Interviewer: The target is thiamine biosynthesis protein ThiS from unclassified Candidatus Rokubacteria: MKVILRNPKREVQVAGGRRVKDVLRELEIIPETVLVIRGDTLVTADQMVTDDDTIELRPVMSGGSASRGAPRGEASGEMIGDAS

The starting nanobody, numbered sequentially along its chain, is: DVQLVESGGGLVQPGGSLRLSCAASGRTSSTKAVGWFRQAPGKEREFVVAILRGNITIDAVSLEGRFTISRDNAKNTVYLQINSLRPEDTAVYYCASSRQSRVEELTRVADYDYWGQGTLVTVSS

The predicted pose of the binder on its target:
């Protein structure tokens, strides 16, 4: 699936077939920091996305519904791994 | 420390294709992302594509999907396939490695820790 980010505009290619929150977790994006848009519709973190879907993430600015997300610790181990 | 060596640059005609290679050596276990940048004459170094674990890739949308990143883990090598080459693709292409893999923070020069020397791609009619 495609995940579109802004500033700068870029596309992230990632696996679909799961909930938006699971996609965001793999990308290490705190769900409360972004709005998720599919086409012209806001989607919630619990909604399913497929490999053919495109979603856009827009940062939630101060005064939005986002709470402060805690940074997760970085587990390191392997050079850029494969999904094997 | 990580050493990166680019290869595969050269002179190509418009509409052609080219594959660049980035061979990594040294302490590669700390590398979480590899990206490609390019610098055209008189311009700033700009982000092209990056690859992370799990086949996650990041593409600059302005490049219209003509740039494909892949890797060969057995060789510690990352590839950049460039298709439908245009004169504006003329640039020095650099690979870079980063010790972090946040997709929000992999599109700037400052986000990368180690750099190759660059390989020149020239597109002319």
């Amino acid at each position: 699936m495609k995940v579109i980010l802004r500033n700068p505009k870029r596309e992230v290619q990632v696996a679909g077939g799961r909930r938006v929150k699971d996609v965001l977790r793999e990308l290490e994006i705190i769900p409360e920091t972004v709005l998720v848009i599919r086409g012209d519709t806001l989607v919630t973190a619990d909604q399913m996305v497929t490999d053919d879907d495109t979603i856009e993430l827009r940062p939630v600015m101060s005064g939005g519904s986002a709470s402060r997300g805690a940074p997760r610790g970085e587990a390191s181990g392997e050079m850029i791994g494969d999904a094997s | 420390d990580v050493q990166l060596v680019e290869s595969g640059g050269g002179l190509v005609q418009p509409g052609g294709s080219l594959r660049l290679s980035c061979a990594a050596s040294g302490r590669t276990s700390s590398t979480k992302a590899v990206g490609w940048f390019r610098q055209a004459p008189g311009k700033e170094r700009e982000f092209v594509v990056a690859i992370l674990r799990g086949n996650i890739t990041i593409d600059a949308v302005s490049l219209e999907g003509r740039f494909t990143i892949s890797r060969d883990n057995a060789k510690n090598t990352v590839y950049l396939q460039i298709n439908s080459l245009r004169p504006e693709d003329t640039a020095v292409y650099y690979c870079a490695s980063s010790r972090q893999s946040r997709v929000e923070e992999l599109t700037r020069v400052a986000d990368y820790d180690y750099w190759g020397q660059g390989t020149l791609v020239t597109v002319s009619s």

Designer: All structures and binding outcomes here are computed predictions, not measurements.

Interviewer: What does the binder substitution D111E do?

Designer: It ranks better than the start and becomes the incumbent, the design that subsequent mutants build on and are compared with. Neither acid at this CDR3 position holds a steady target contact. The pose shifts, and binder V103 gains a backbone hydrogen bond with target L27 while some other contacts lapse, so the benefit appears indirect.

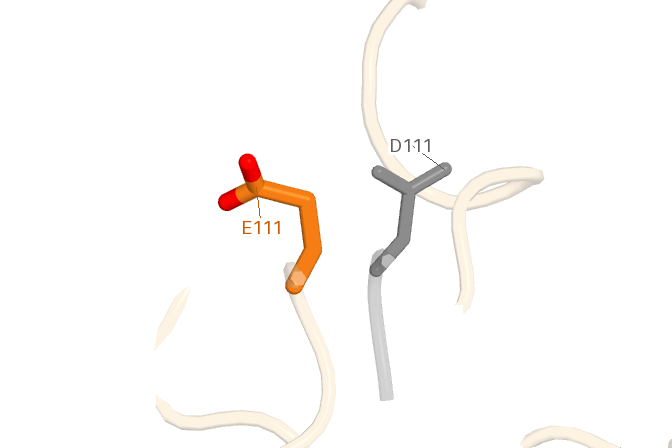
D111E is shown with the old side chain gray and the new one orange; target residues, otherwise blue, are too distant to appear. Throughout, dashed lines are the polar contacts of just the one model drawn; the text follows the consensus of the predictions, so the two can differ.

Interviewer: What about G54R, in CDR2?

Designer: The modelled interface improves, and the substitution is kept. Glycine has no lasting partner. In a shifted pose, the arginine forms a salt bridge with target E26 and hydrogen bonds with target D82 and A83. A long, positive side chain plausibly suits this acidic neighbourhood.

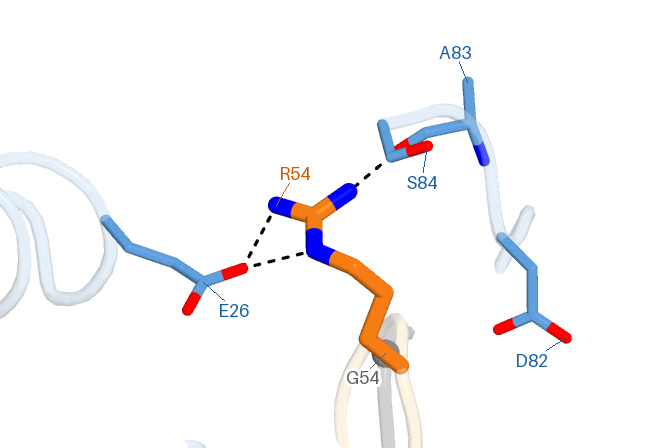
G54R is shown with target E26, D82, A83 and S84, the old binder laid onto the new pose.

Interviewer: And T31V, in CDR1?

Designer: Predicted binding is unchanged, so the incumbent stays. Valine, like the similarly shaped threonine, rests against target M79 and makes a backbone hydrogen bond with target I80. Neither interaction needs the threonine hydroxyl, which may explain the tolerance.

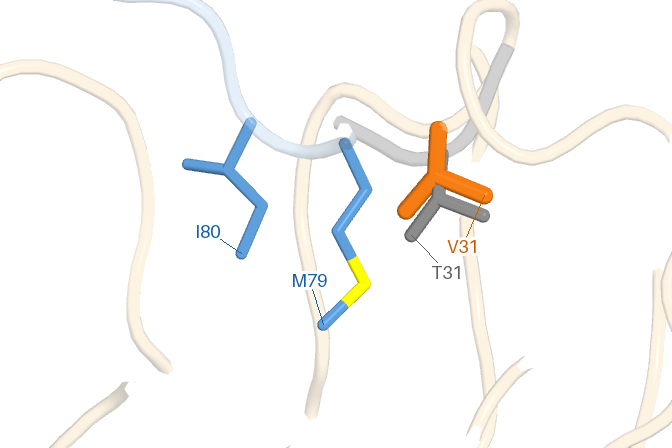
T31V is shown beside target M79 and I80.

Interviewer: How does R102G fare?

Designer: It underperforms in silico and is dropped. This CDR3 arginine lies against target E28, whereas glycine offers that residue a backbone hydrogen bond. Farther along the loop, binder E104 loses its hydrogen bond to target R10, and binder T107 leaves target P8. Glycine's flexibility may unsettle the loop.

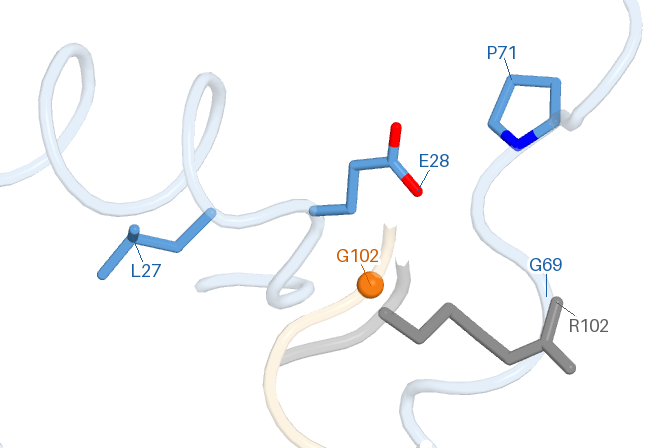
R102G appears with target L27, E28, G69 and P71.

Interviewer: What happens with S29G?

Designer: The mutant ranks about the same and is not adopted. The CDR1 serine sits against target S76, while glycine only grazes the target from A75 to E78. That serine contact seems to contribute little.

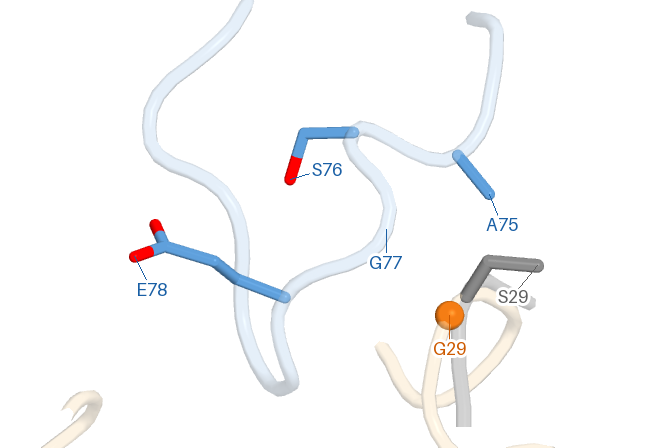
S29G is shown near target A75, S76, G77 and E78.

Interviewer: And T57N, in CDR2?

Designer: It is predicted to bind far worse, so threonine stays. Its backbone hydrogen bond with target Q13 gives way to glancing contact. Nearby, binder I56 loses target V14, and binder R54 moves its salt bridge from target E26 to E28. Threonine's branched side chain favors an extended backbone, so it may hold this stretch in shape for pairing with the target strand.

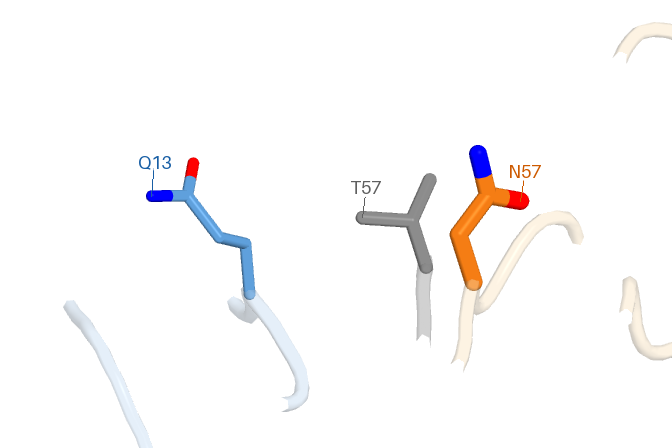
T57N is shown next to target Q13.

Interviewer: What does T107D do in CDR3?

Designer: Predicted binding is improved, making D111E/G54R/T107D the incumbent. Threonine lies against target P8 and R10. Aspartate gives up the proline contact but stays against R10 and adds a salt bridge to it, a likely source of the gain.

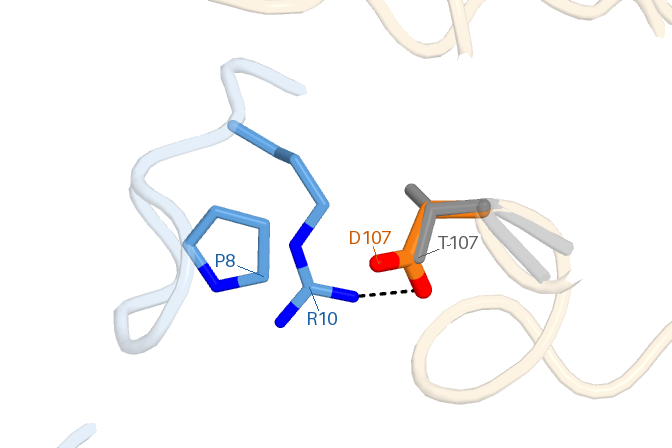
T107D appears beside target P8 and R10.

Interviewer: How about K32I, in CDR1?

Designer: The modelled interface deteriorates, and lysine is retained. It leans on target P71, whereas isoleucine meets target G73 instead. The backbone hydrogen bond between binder V103 and target L27 also disappears, so part of the cost may arise outside CDR1.

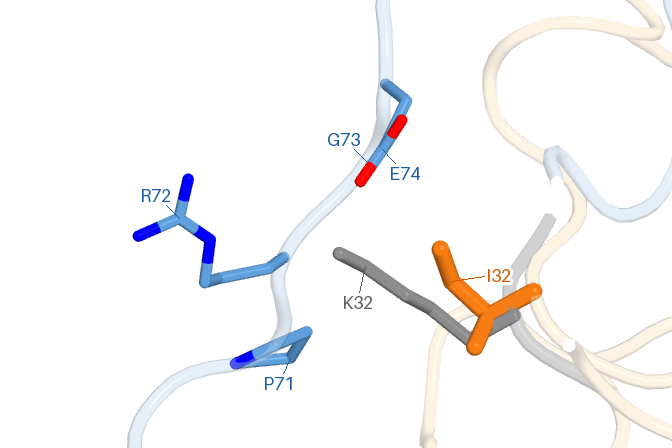
K32I is shown with target P71, R72, G73 and E74.

Interviewer: And I58V?

Designer: It ranks level with the incumbent, which stands. Both side chains at this CDR2 position nestle against target R10 and V12. Valine keeps the branched, hydrophobic character, and isoleucine's extra carbon appears dispensable.

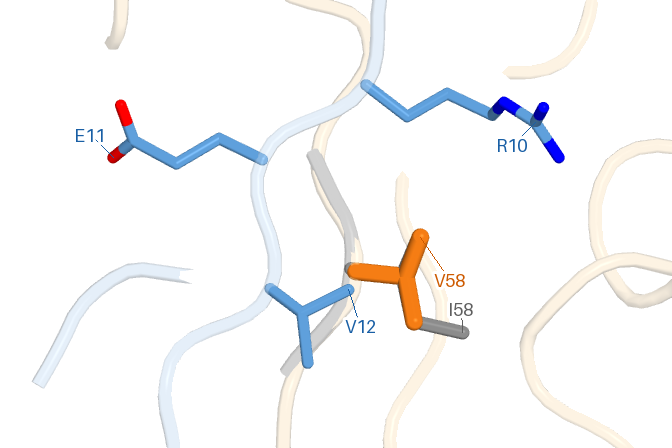
I58V is shown alongside target R10, E11 and V12.

Interviewer: What comes of R54S?

Designer: Predicted binding is greatly reduced, so arginine stays. In the incumbent it forms a salt bridge with target E26 and hydrogen bonds with target D82, but serine scarcely reaches E26. The pose shifts, and binder T31 and V34 lose their hold on target I80. Like the original glycine, serine probably lacks the reach and charge to link these acidic residues.

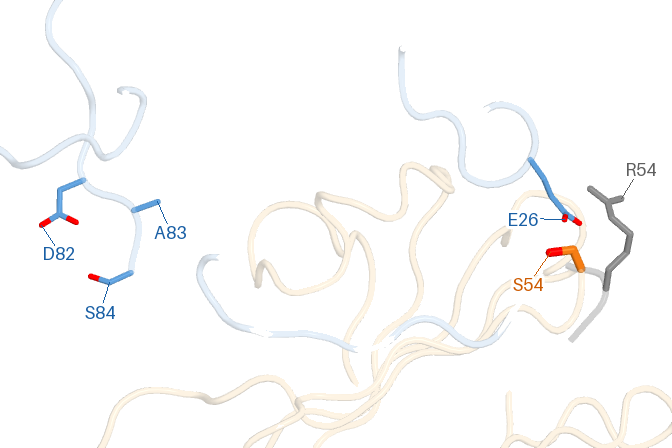
R54S appears with target E26, D82, A83 and S84.

Interviewer: And L52F, also in CDR2?

Designer: That mutant ranks far worse and is discarded. Leucine only brushes target I80, while phenylalanine presses against target L27 and E28. The pose shifts, and although binder K32 gains a salt bridge with target E28, binder R53 and R54 lose their bonds to target E26, and binder T31 its bond to target I80. The ring may be too bulky for the incumbent's arrangement.

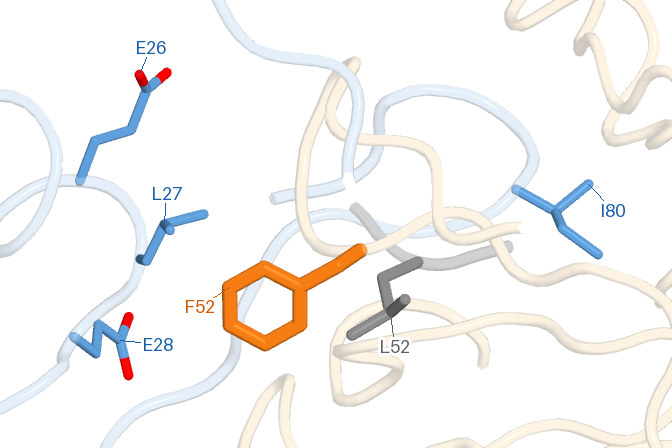
L52F is shown among target E26, L27, E28 and I80.

Interviewer: What does Q100H change?

Designer: The modelled interface is about as good as before, and glutamine stays. This CDR3 residue only skims target P71, and histidine finds no steady partner, consistent with a peripheral position.

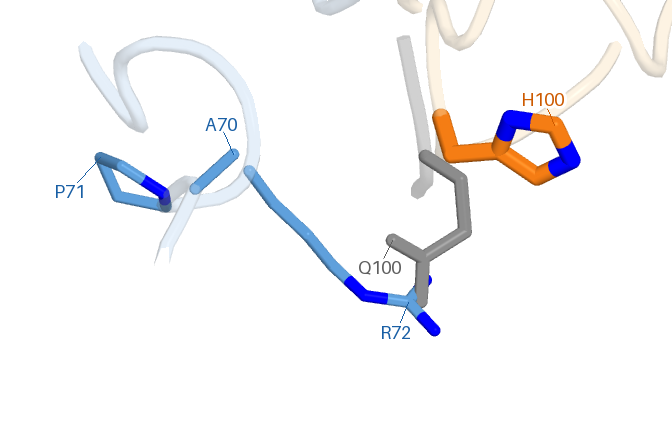
Q100H is shown near target A70, P71 and R72.

Interviewer: How does I56L compare?

Designer: It is predicted to bind worse and is set aside. The CDR2 isoleucine fits against target V14, E26 and L27, which leucine meets only loosely. Binder T57 also loses its backbone bond with target Q13, and binder R54 its salt bridge with target E26. Since the side chains are isomers, shape seems to matter here beyond hydrophobicity.

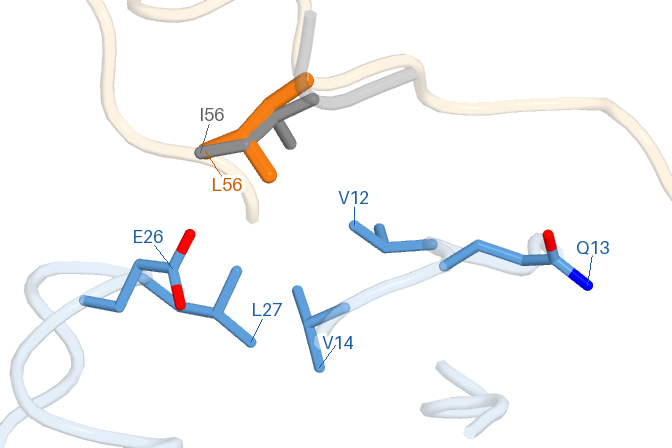
I56L appears with target V12, Q13, V14, E26 and L27.

Interviewer: And R53K, in the same loop?

Designer: Predicted binding is essentially unchanged, and the incumbent remains. Arginine makes a salt bridge with target E28 and a hydrogen bond to the backbone of target E26, while lysine holds nothing steadily. The pose shifts, and contacts with target I80 are lost too. The contacts don't explain why this costs so little.

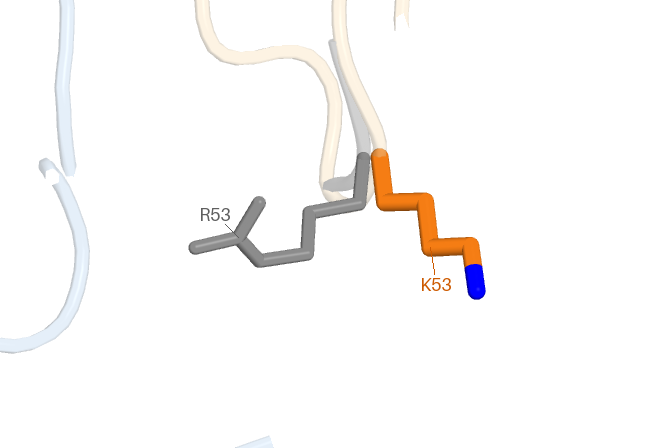
R53K is shown with the old binder laid onto the new pose and no target residue close enough to draw.

Interviewer: What about D107G?

Designer: It underperforms by a wide margin in silico, so aspartate is kept. Glycine loses the salt bridge and has only faint contact with target P8 and R10. Some contacts form elsewhere, but binder R54, I56 and T57 lose interactions with target E26, V14 and Q13, respectively. A side chain here may help seat the whole binder.

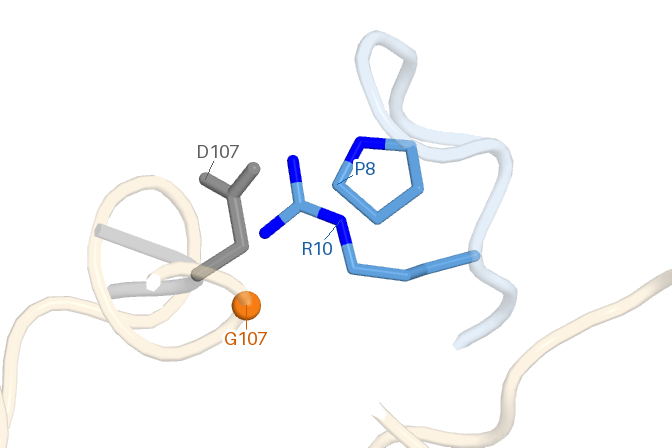
D107G is shown beside target P8 and R10.

Interviewer: What does R27A do in the binder's CDR1?

Designer: It performs much like the incumbent in silico and is not carried forward. Arginine only grazes target E74, A75 and S76, and alanine has no lasting contact, so there seems to be little to lose by shortening this side chain.

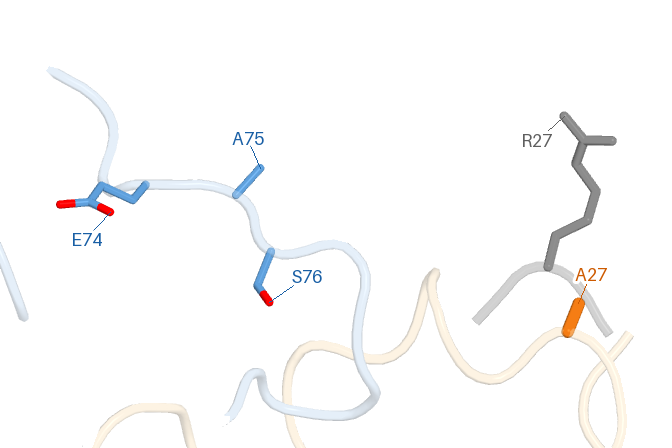
R27A is shown near target E74, A75 and S76.

Interviewer: And D107F?

Designer: It ranks about the same as the incumbent and does not replace it. Phenylalanine forfeits the salt bridge but lies against both target P8 and R10, while backbone bonds to target I80 and L27 lapse elsewhere. Negative charge therefore looks optional: a broad ring against proline and arginine may compensate in a way the smaller threonine and glycine cannot.

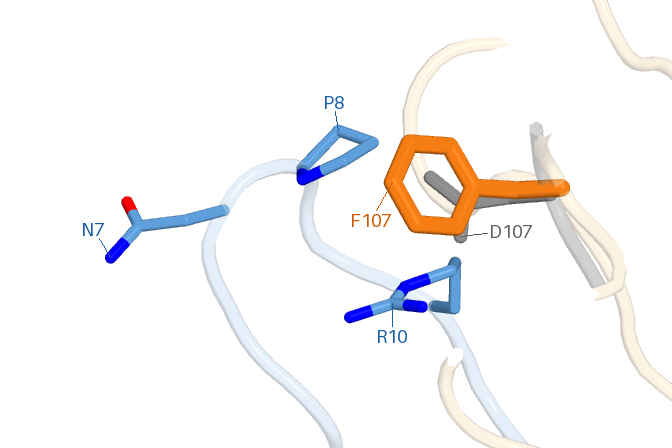
D107F appears with target N7, P8 and R10.

Interviewer: How does S30T fare?

Designer: Predicted binding is about the same, so serine stays. This CDR1 residue rests against target G73, whereas threonine keeps no steady partner. That contact appears expendable.

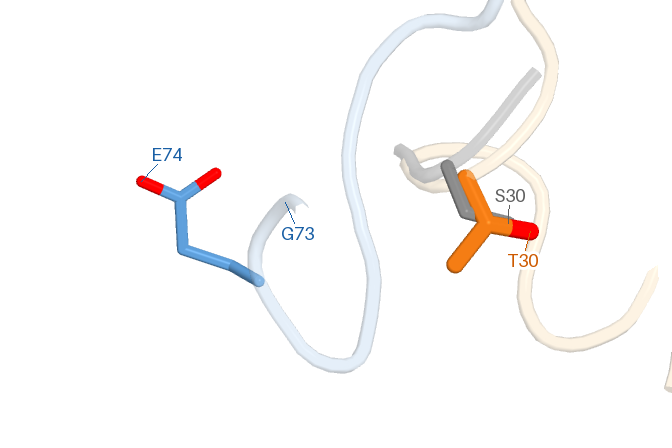
S30T is shown beside target G73 and E74.

Interviewer: Which design comes out best overall?

Designer: G54R/T107D/D111E ranks far better than the start, and its interface is predicted with confidence. Its sequence is: DVQLVESGGGLVQPGGSLRLSCAASGRTSSTKAVGWFRQAPGKEREFVVAILRRNITIDAVSLEGRFTISRDNAKNTVYLQINSLRPEDTAVYYCASSRQSRVEELDRVAEYDYWGQGTLVTVSS

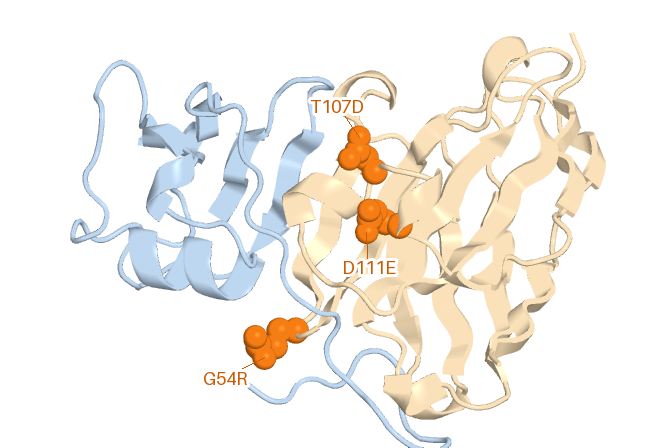
The whole final complex is shown with the target pale blue, the binder pale orange and the side chains introduced by G54R/T107D/D111E as orange spheres.

Interviewer: What does this target want from a binder?

Designer: The predictions favor an interface carried largely by CDR2 and CDR3. In CDR2, they favor a long, positive arginine at 54 between target E26 and D82, isoleucine at 56 against target V14, E26 and L27, and threonine at 57, where the backbone pairs with target Q13. Either isoleucine or valine serves at 58.

In CDR3, position 107 does best with a side chain that engages target R10, whether through aspartate's charge or phenylalanine's ring. Arginine is preferred to glycine at 102, and glutamate to aspartate at 111, though 111 has no steady target contact. Binder positions 27, 29, 30, 31, 53 and 100 each tolerate the one substitution tried, without gain.

The predictions argue against glycine at binder positions 102 and 107, a small residue at 54, a bulky ring at 52, and isoleucine in place of K32. Even modest changes of shape, leucine at 56 or asparagine at 57, are disfavored where CDR2 meets the target strand.